Client: The target is an HTH arsR-type domain-containing protein from a Candidatus Bathyarchaeota archaeon.

Target sequence: MNEDLLIKALASPGRLKILRLLFQEKELNISQVGKKVKLPYKSVNQHLKILKKVGFVEEEKIGRIRIFRVKEENKKCEILRKLFET

Starting nanobody: QVQLQESGGGLVQTGGSLRLSCKASGRTSSIVRMAWSRQAPGKQREFVASIRWDGGITYYSGSVKGRFTVSRDNAKETVYLQMNDLKPEDSAVYYCAAKDKTRSGWDISNIDYWGRGTQVTVSS

Structure prediction before any mutation:
């Protein structure tokens, strides 16, 4: 993972809220994410794109439903999980 | 390898109900999600419902939401599709599907395991 991408991914309160939420809920669709963090769809979509690009989040499509969850195989996700538990 | 066997299809009148079952066997511990899809003659296979193997999180297509319920029985390694208020448009071959990977996206072209299908026919 590029360090600049990592810093960028973690430098937004909105992105951190989304990431924390996905650790807590295991997976959510994009509408549920927006509702729970109280952000508009465009903002949530952009944050999720960044989190996918840096490797923290993955997207699964089930029919037309867009599902997001933490990418469990990423070692840095375990560090972040512990951080959010404190 | 995982094998999937659907059962419970048949002929039913409009407004009626059916319950489909899908039994999974083999190396089922790697399954992360099970789903139902359907295909009517001359149409593309379409998503119906899915359920996570752990936690039981469910998703439904808009056309069946409120009428169909997906559930599972861990002890029997079986997933069910309860279909209520059936309509002629629900007539199709229903396929059980399973995904045993968490890294790739889920769509019909990317499913790891498919069952053979069970026919559901809804008469008017």
């Amino acid at each position: 993972m590029n360090e600049d991408l990592l810093i960028k991914a973690l430098a937004s309160p909105g992105r951190l809220k989304i990431l924390r939420l996905l650790f807590q809920e295991k997976e959510l669709n994009i509408s549920q994410v927006g509702k729970k963090v109280k952000l508009p769809y465009k903002s949530v979509n952009q944050h999720l794109k960044i989190l996918k690009k840096v490797g923290f989040v993955e997207e699964e499509k089930i029919g037309r439903i867009r599902i997001f969850r933490v990418k469990e195989e990423n070692k840095k996700c375990e560090i972040l999980r512990k951080l959010f538990e404190t | 390898q995982v094998q999937l066997q659907e059962s419970g299809g048949g002929l039913v009148q409009t407004g009626g109900s059916l319950r489909l079952s899908c039994k999974a066997s083999g190396r089922t511990s790697s399954i992360v999600r099970m789903a139902w899809s359907r295909q009517a003659p001359g149409k593309q296979r379409e998503f119906v419902a899915s359920i996570r193997w752990d936690g039981g999180i469910t998703y439904y297509s808009g056309s069946v939401k409120g009428r169909f319920t997906v559930s599972r029985d861990n002890a029997k390694e079986t997933v069910y599709l309860q279909m209520n208020d059936l309509k002629p448009e629900d007539s199709a071959v229903y396929y059980c599907a399973a995904k045993d990977k968490t890294r790739s996206g889920w769509d019909i072209s990317n499913i790891d395991y498919w069952g053979r299908g069970t026919q559901v026919t809804v008469s008017s």

Consultant: All structures and effects on binding described here are computed predictions, not measurements.

Client: Numbering each chain sequentially, what does S50P/G55T in the binder's CDR2 do?

Consultant: It ranks better and becomes the reference, the design that further swaps build on. S50 touches target I62, whereas proline reaches both I62 and I65, plausibly suiting that nonpolar patch. T55 meets target K26, where glycine has no lasting contact, and binder Y59 picks up target L28. Either swap could account for the gain.

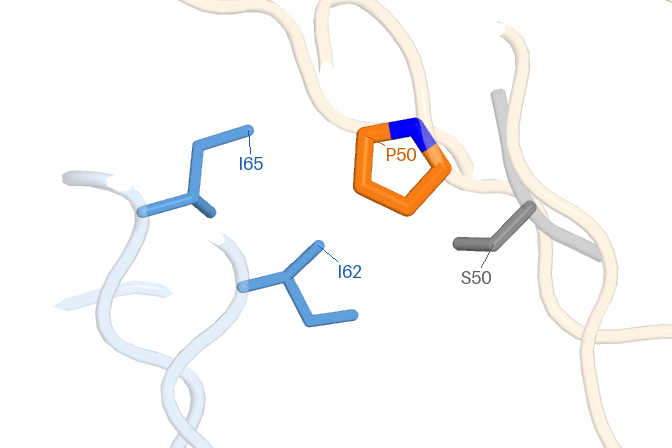
S50P beside target I62 and I65, with the old side chain gray, the new one orange and target residues blue. Here and below, any dashes link polar atoms that lie close in one sampled model; some don't hold up in repeat predictions, and the text doesn't count them.

Client: What about V32F in CDR1?

Consultant: It is expected to enhance affinity, so it joins the reference. Valine has no stable partner, while the larger phenylalanine lies against target R69. Aromatic rings pair well with arginine's flat, charged end, which may explain the benefit. Binder T102 also gains a backbone hydrogen bond to R69, although binder R33 leaves target I62.

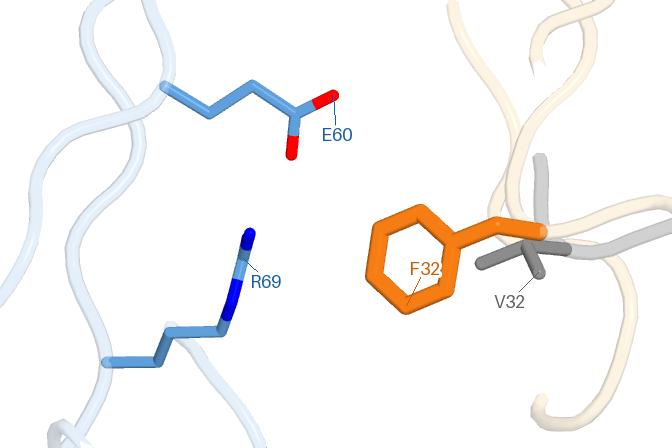
V32F with target E60 and R69.

Client: How does P50Y/I57L in CDR2 fare?

Consultant: It ranks far worse. In the reference, P50 rests against target I62 and I65, and I57 against target K26 and E27. The variant cannot be placed reliably, so its contacts are unknown. Tyrosine may be too bulky at 50, but the leucine could contribute too.

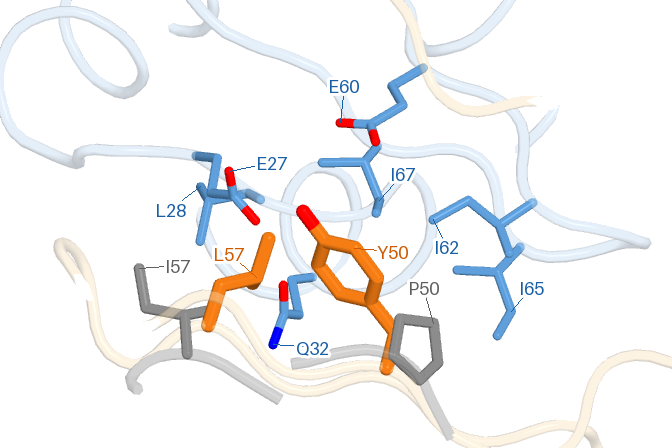
P50Y/I57L laid onto the reference pose, near target E27, I62, I65 and I67.

Client: And S109D in CDR3?

Consultant: Predicted binding is about the same, and the reference stands. Neither serine nor aspartate keeps contact with the target, so the added charge seems to have nothing to act on.

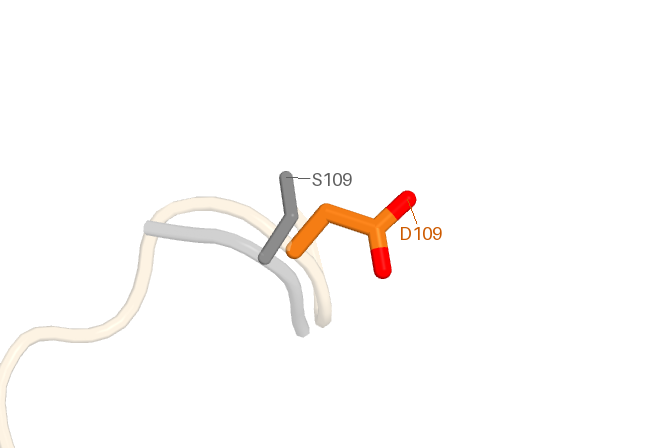
S109D, with no target residue close enough to draw.

Client: What happens with P50L in CDR2?

Consultant: Predicted binding is far weaker, so proline stays. Leucine touches the same target residues, I62 and I65, while binder T102 loses its hydrogen bond to target R69. Those contacts hardly explain so large a drop. My inference is that the site needs a compact side chain, and being nonpolar is not enough.

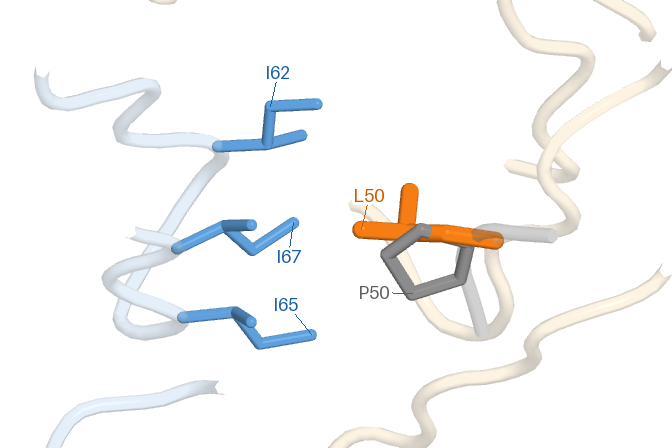
P50L with target I62, I65 and I67.

Client: What does G105D/S109D/I111V do in CDR3?

Consultant: It ranks about level with the reference and is not kept. G105 only grazes target K61, whereas aspartate leans on it and hydrogen-bonds to its backbone. Positions 109 and 111 stay off the interface. Binder T102 loses its bond to target R69, so the gain and loss may cancel, or both may matter little.

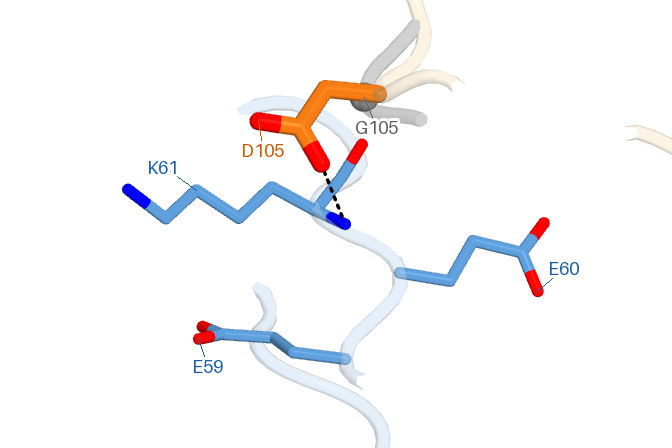
G105D with target E59, E60 and K61.

Client: And M34V in CDR1?

Consultant: The predicted effect is neutral, so methionine remains. Neither side chain engages the target. A salt bridge appears between binder R103 and target E58, but an extra contact need not improve a design.

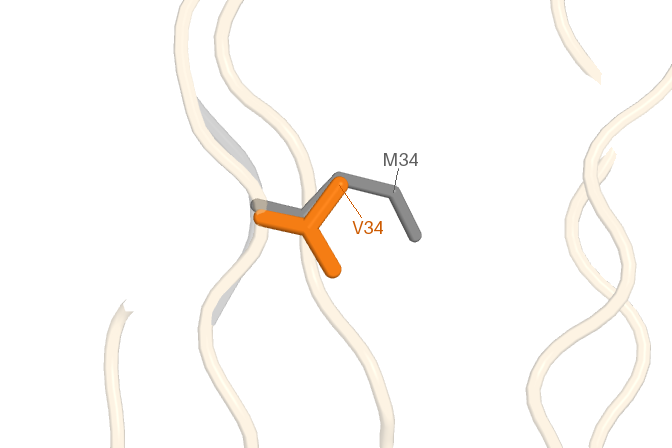
M34V, with no target residue near enough to show.

Client: What about the CDR3 swap I111V alone?

Consultant: The ranking is essentially unchanged, and I111 stays. Neither residue has a lasting target contact. The bond from binder T102 to target R69 disappears again, suggesting that it is worth little by itself.

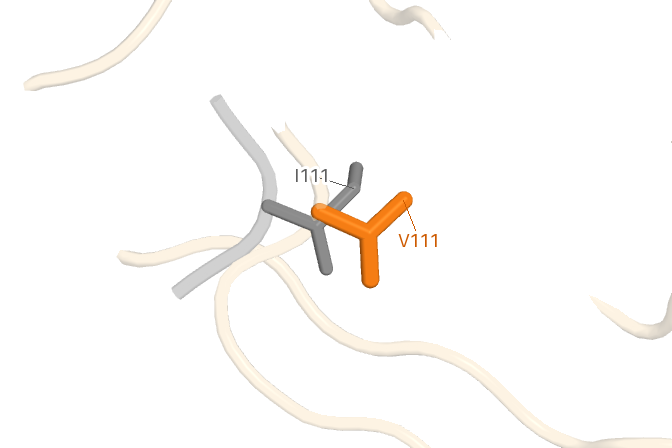
I111V, with no target residue within drawing range.

Client: How does P50S/I57Y/W106D, spanning CDR2 and CDR3, compare?

Consultant: It is expected to reduce affinity and is set aside. W106 covers target E60 and I62, hydrogen-bonds to E60 and pairs backbone to backbone with K61. Aspartate trades all that for a salt bridge to target K71, and the binder shifts. Position 50 also loses target I65, and 57 loses target K26. Removing the broad tryptophan ring is a plausible cost, though this variant does not isolate it.

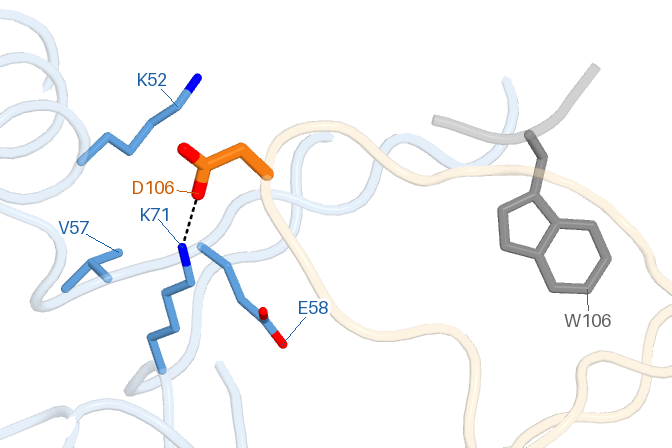
W106D with target K52, V57, E58 and K71, the old binder laid onto the new pose.

Client: What does G105A in CDR3 do?

Consultant: Expected affinity holds about steady, and the swap is not adopted. Alanine, like glycine, only brushes target K61, so the added methyl appears tolerated. Binder T102's bond to target R69 is lost without evident cost.

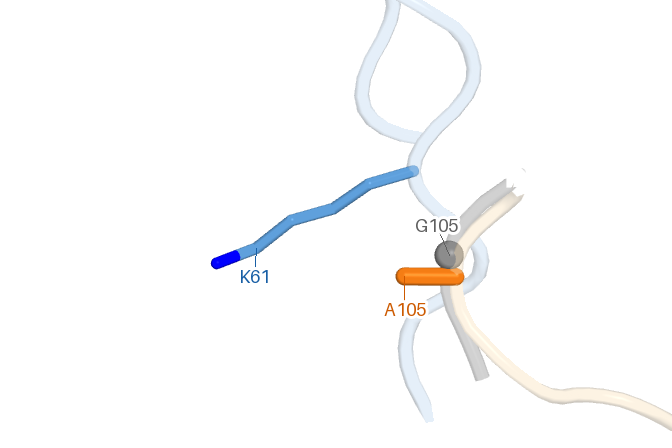
G105A beside target K61.

Client: And F32N in CDR1?

Consultant: It ranks far lower, so F32 stays. The small, polar asparagine gives up the ring's contact with target R69 and finds no replacement. Binder R33 moves from lying against target E60 to I62, and T102's bond to R69 goes too. Together with the valine comparison, this suggests that a broad ring reaching R69 matters.

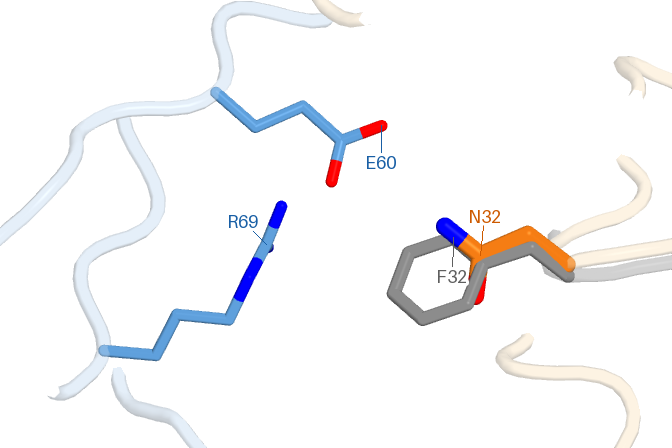
F32N with target E60 and R69.

Client: What about F32H/Y59D/W106E, one swap in each CDR?

Consultant: The predicted effect is negative, and the reference holds. Y59 hydrogen-bonds to target E27 and spreads across E27, L28, N29, I65 and I67. In a shifted pose, aspartate reaches only N29, with a hydrogen bond, and I65. H32 exchanges target R69 for a hydrogen bond to target E60, while E106 loses tryptophan's contacts and merely skims E60. Short acids probably substitute poorly for large rings near these glutamates, but no single swap can be blamed.

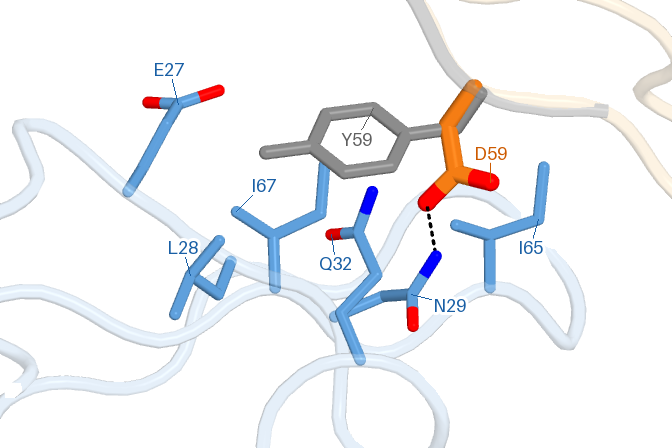
Y59D with target E27, L28, N29, I65 and I67.

Client: How does Y59D/S104H, in CDR2 and CDR3, turn out?

Consultant: It ranks far worse and is dropped. Tyrosine's wide footprint is removed, and no dependable pose emerges to show new contacts. S104 has only a glancing contact with target E60, making Y59D the likelier cause, although histidine at 104 could also interfere.

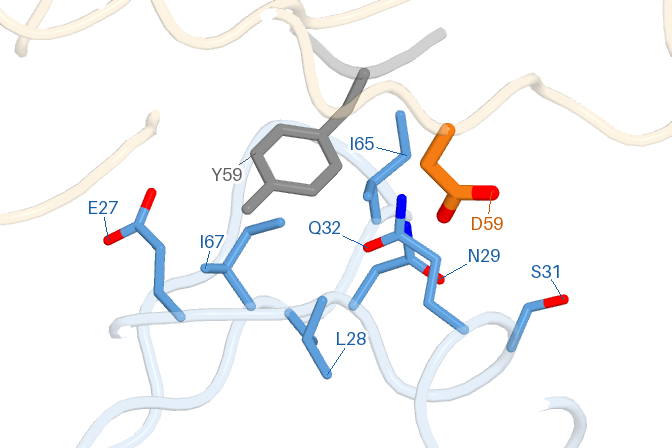
Y59D with target E27, N29, S31, I65 and I67.

Client: And R33G/R52H, in CDR1 and CDR2?

Consultant: The predicted effect is strongly negative, so both arginines stay. R33 forms salt bridges with target E27 and E60, and R52 with E27. The variant's placement is too uncertain to read. Glycine has no side chain and histidine is mostly uncharged, so losing the charge pairing is a reasonable explanation.

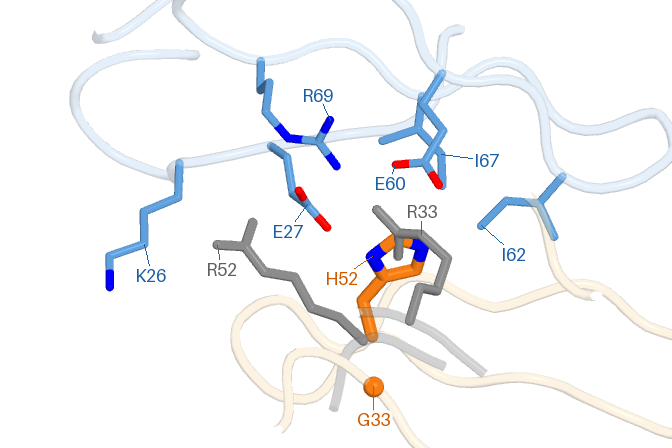
R33G/R52H with target E27, E60, I62 and R69.

Client: What comes of R33N/T102M/W106L, in CDR1 and CDR3?

Consultant: Predicted binding is much weaker, and none of the swaps is kept. N33 loses the salt bridges to target E27 and E60, and M102 loses threonine's contacts with target E60 and R69. Of tryptophan's partners, L106 retains only target I62. Binder F32 also leaves R69. Binder R52 gains a salt bridge to E60, apparently too little to offset the combined losses.

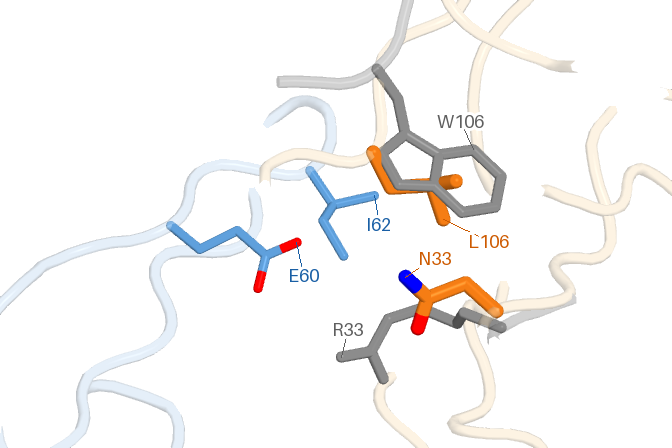
W106L and R33N with target E60 and I62, the old binder laid onto the new pose.

Client: What about D100G/G105D/S109D in CDR3?

Consultant: This variant ranks higher and becomes the reference. D105 rests against target K61, which glycine scarcely reaches, while positions 100 and 109 have no lasting contact before or after. Binder K101 and R103 approach target R69 and K71 respectively, normally unfavorable pairings, so the contacts do not readily explain the gain. Since G105D/S109D is neutral alongside I111V, D100G may help by altering the loop's shape or charge, but its effect alone is unknown.

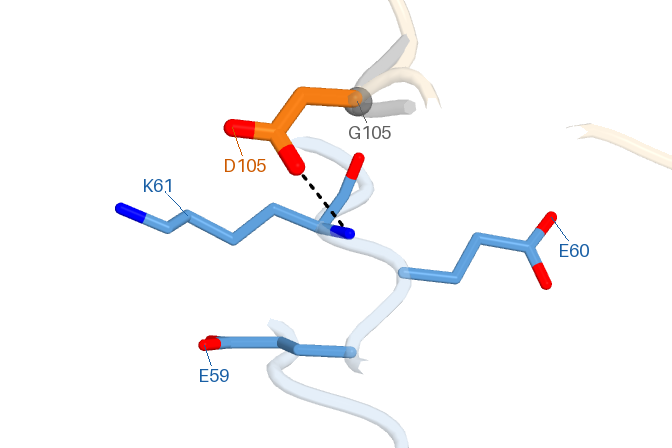
G105D beside target E59, E60 and K61.

Client: And R103N in CDR3?

Consultant: It ranks about the same, so R103 remains. Arginine forms salt bridges with target E58 and E73 but also lies against the positive K71. Asparagine simply touches E58. Losing attraction and repulsion together may leave little net change.

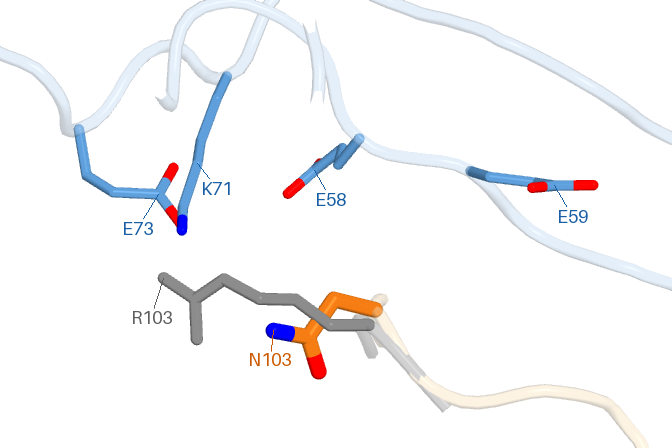
R103N with target E58, E59, K71 and E73.

Client: What does F32Y/R52K/D105G do across the three CDRs?

Consultant: It ranks lower and is not retained. Y32 hydrogen-bonds to target R69 in place of phenylalanine's packing. K52 hardly reaches target E27, losing arginine's salt bridge, and G105 lets go of target K61. Lysine's shorter reach may matter despite its matching charge, but the three effects cannot be separated.

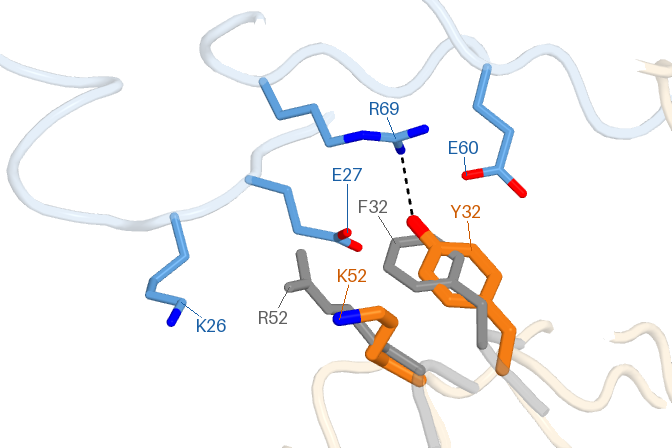
F32Y and R52K with target K26, E27, E60 and R69.

Client: Which design is best overall?

Consultant: The one carrying V32F/S50P/G55T/D100G/G105D/S109D. It ranks far better than the start, and its interface is predicted with confidence.

Its sequence: QVQLQESGGGLVQTGGSLRLSCKASGRTSSIFRMAWSRQAPGKQREFVAPIRWDTGITYYSGSVKGRFTVSRDNAKETVYLQMNDLKPEDSAVYYCAAKGKTRSDWDIDNIDYWGRGTQVTVSS

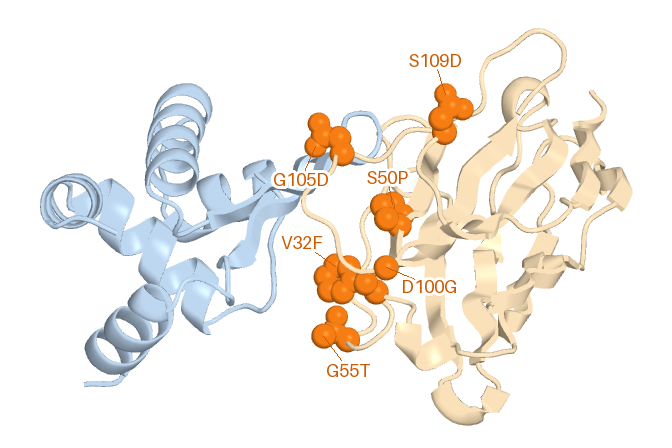
The whole final complex, with the target pale blue, the binder pale orange and side chains that differ from the start as orange spheres.

Client: What does this target want from a binder?

Consultant: The predictions favor aromatic contacts combined with arginines that reach the target's glutamates. Single swaps give the clearest support to phenylalanine at binder position 32, against target R69, and compact proline at 50, against target I62 and I65.

Combined swaps suggest keeping binder R33 and R52 for target E27, with R33 also bridging to E60. They likewise favor binder Y59 across target E27, N29, I65 and I67, and binder W106 along target E60, K61 and I62. Binder F47 adds contact with I62, and T55 and I57 meet target K26. In CDR3, G100, D105 and D109 are favored as a set, while binder positions 34, 103 and 111 tolerate the swaps tried.

The predictions argue against bulky side chains at 50, a small polar residue at 32, removing the arginine pair, or replacing the rings at 59 and 106 with short acids.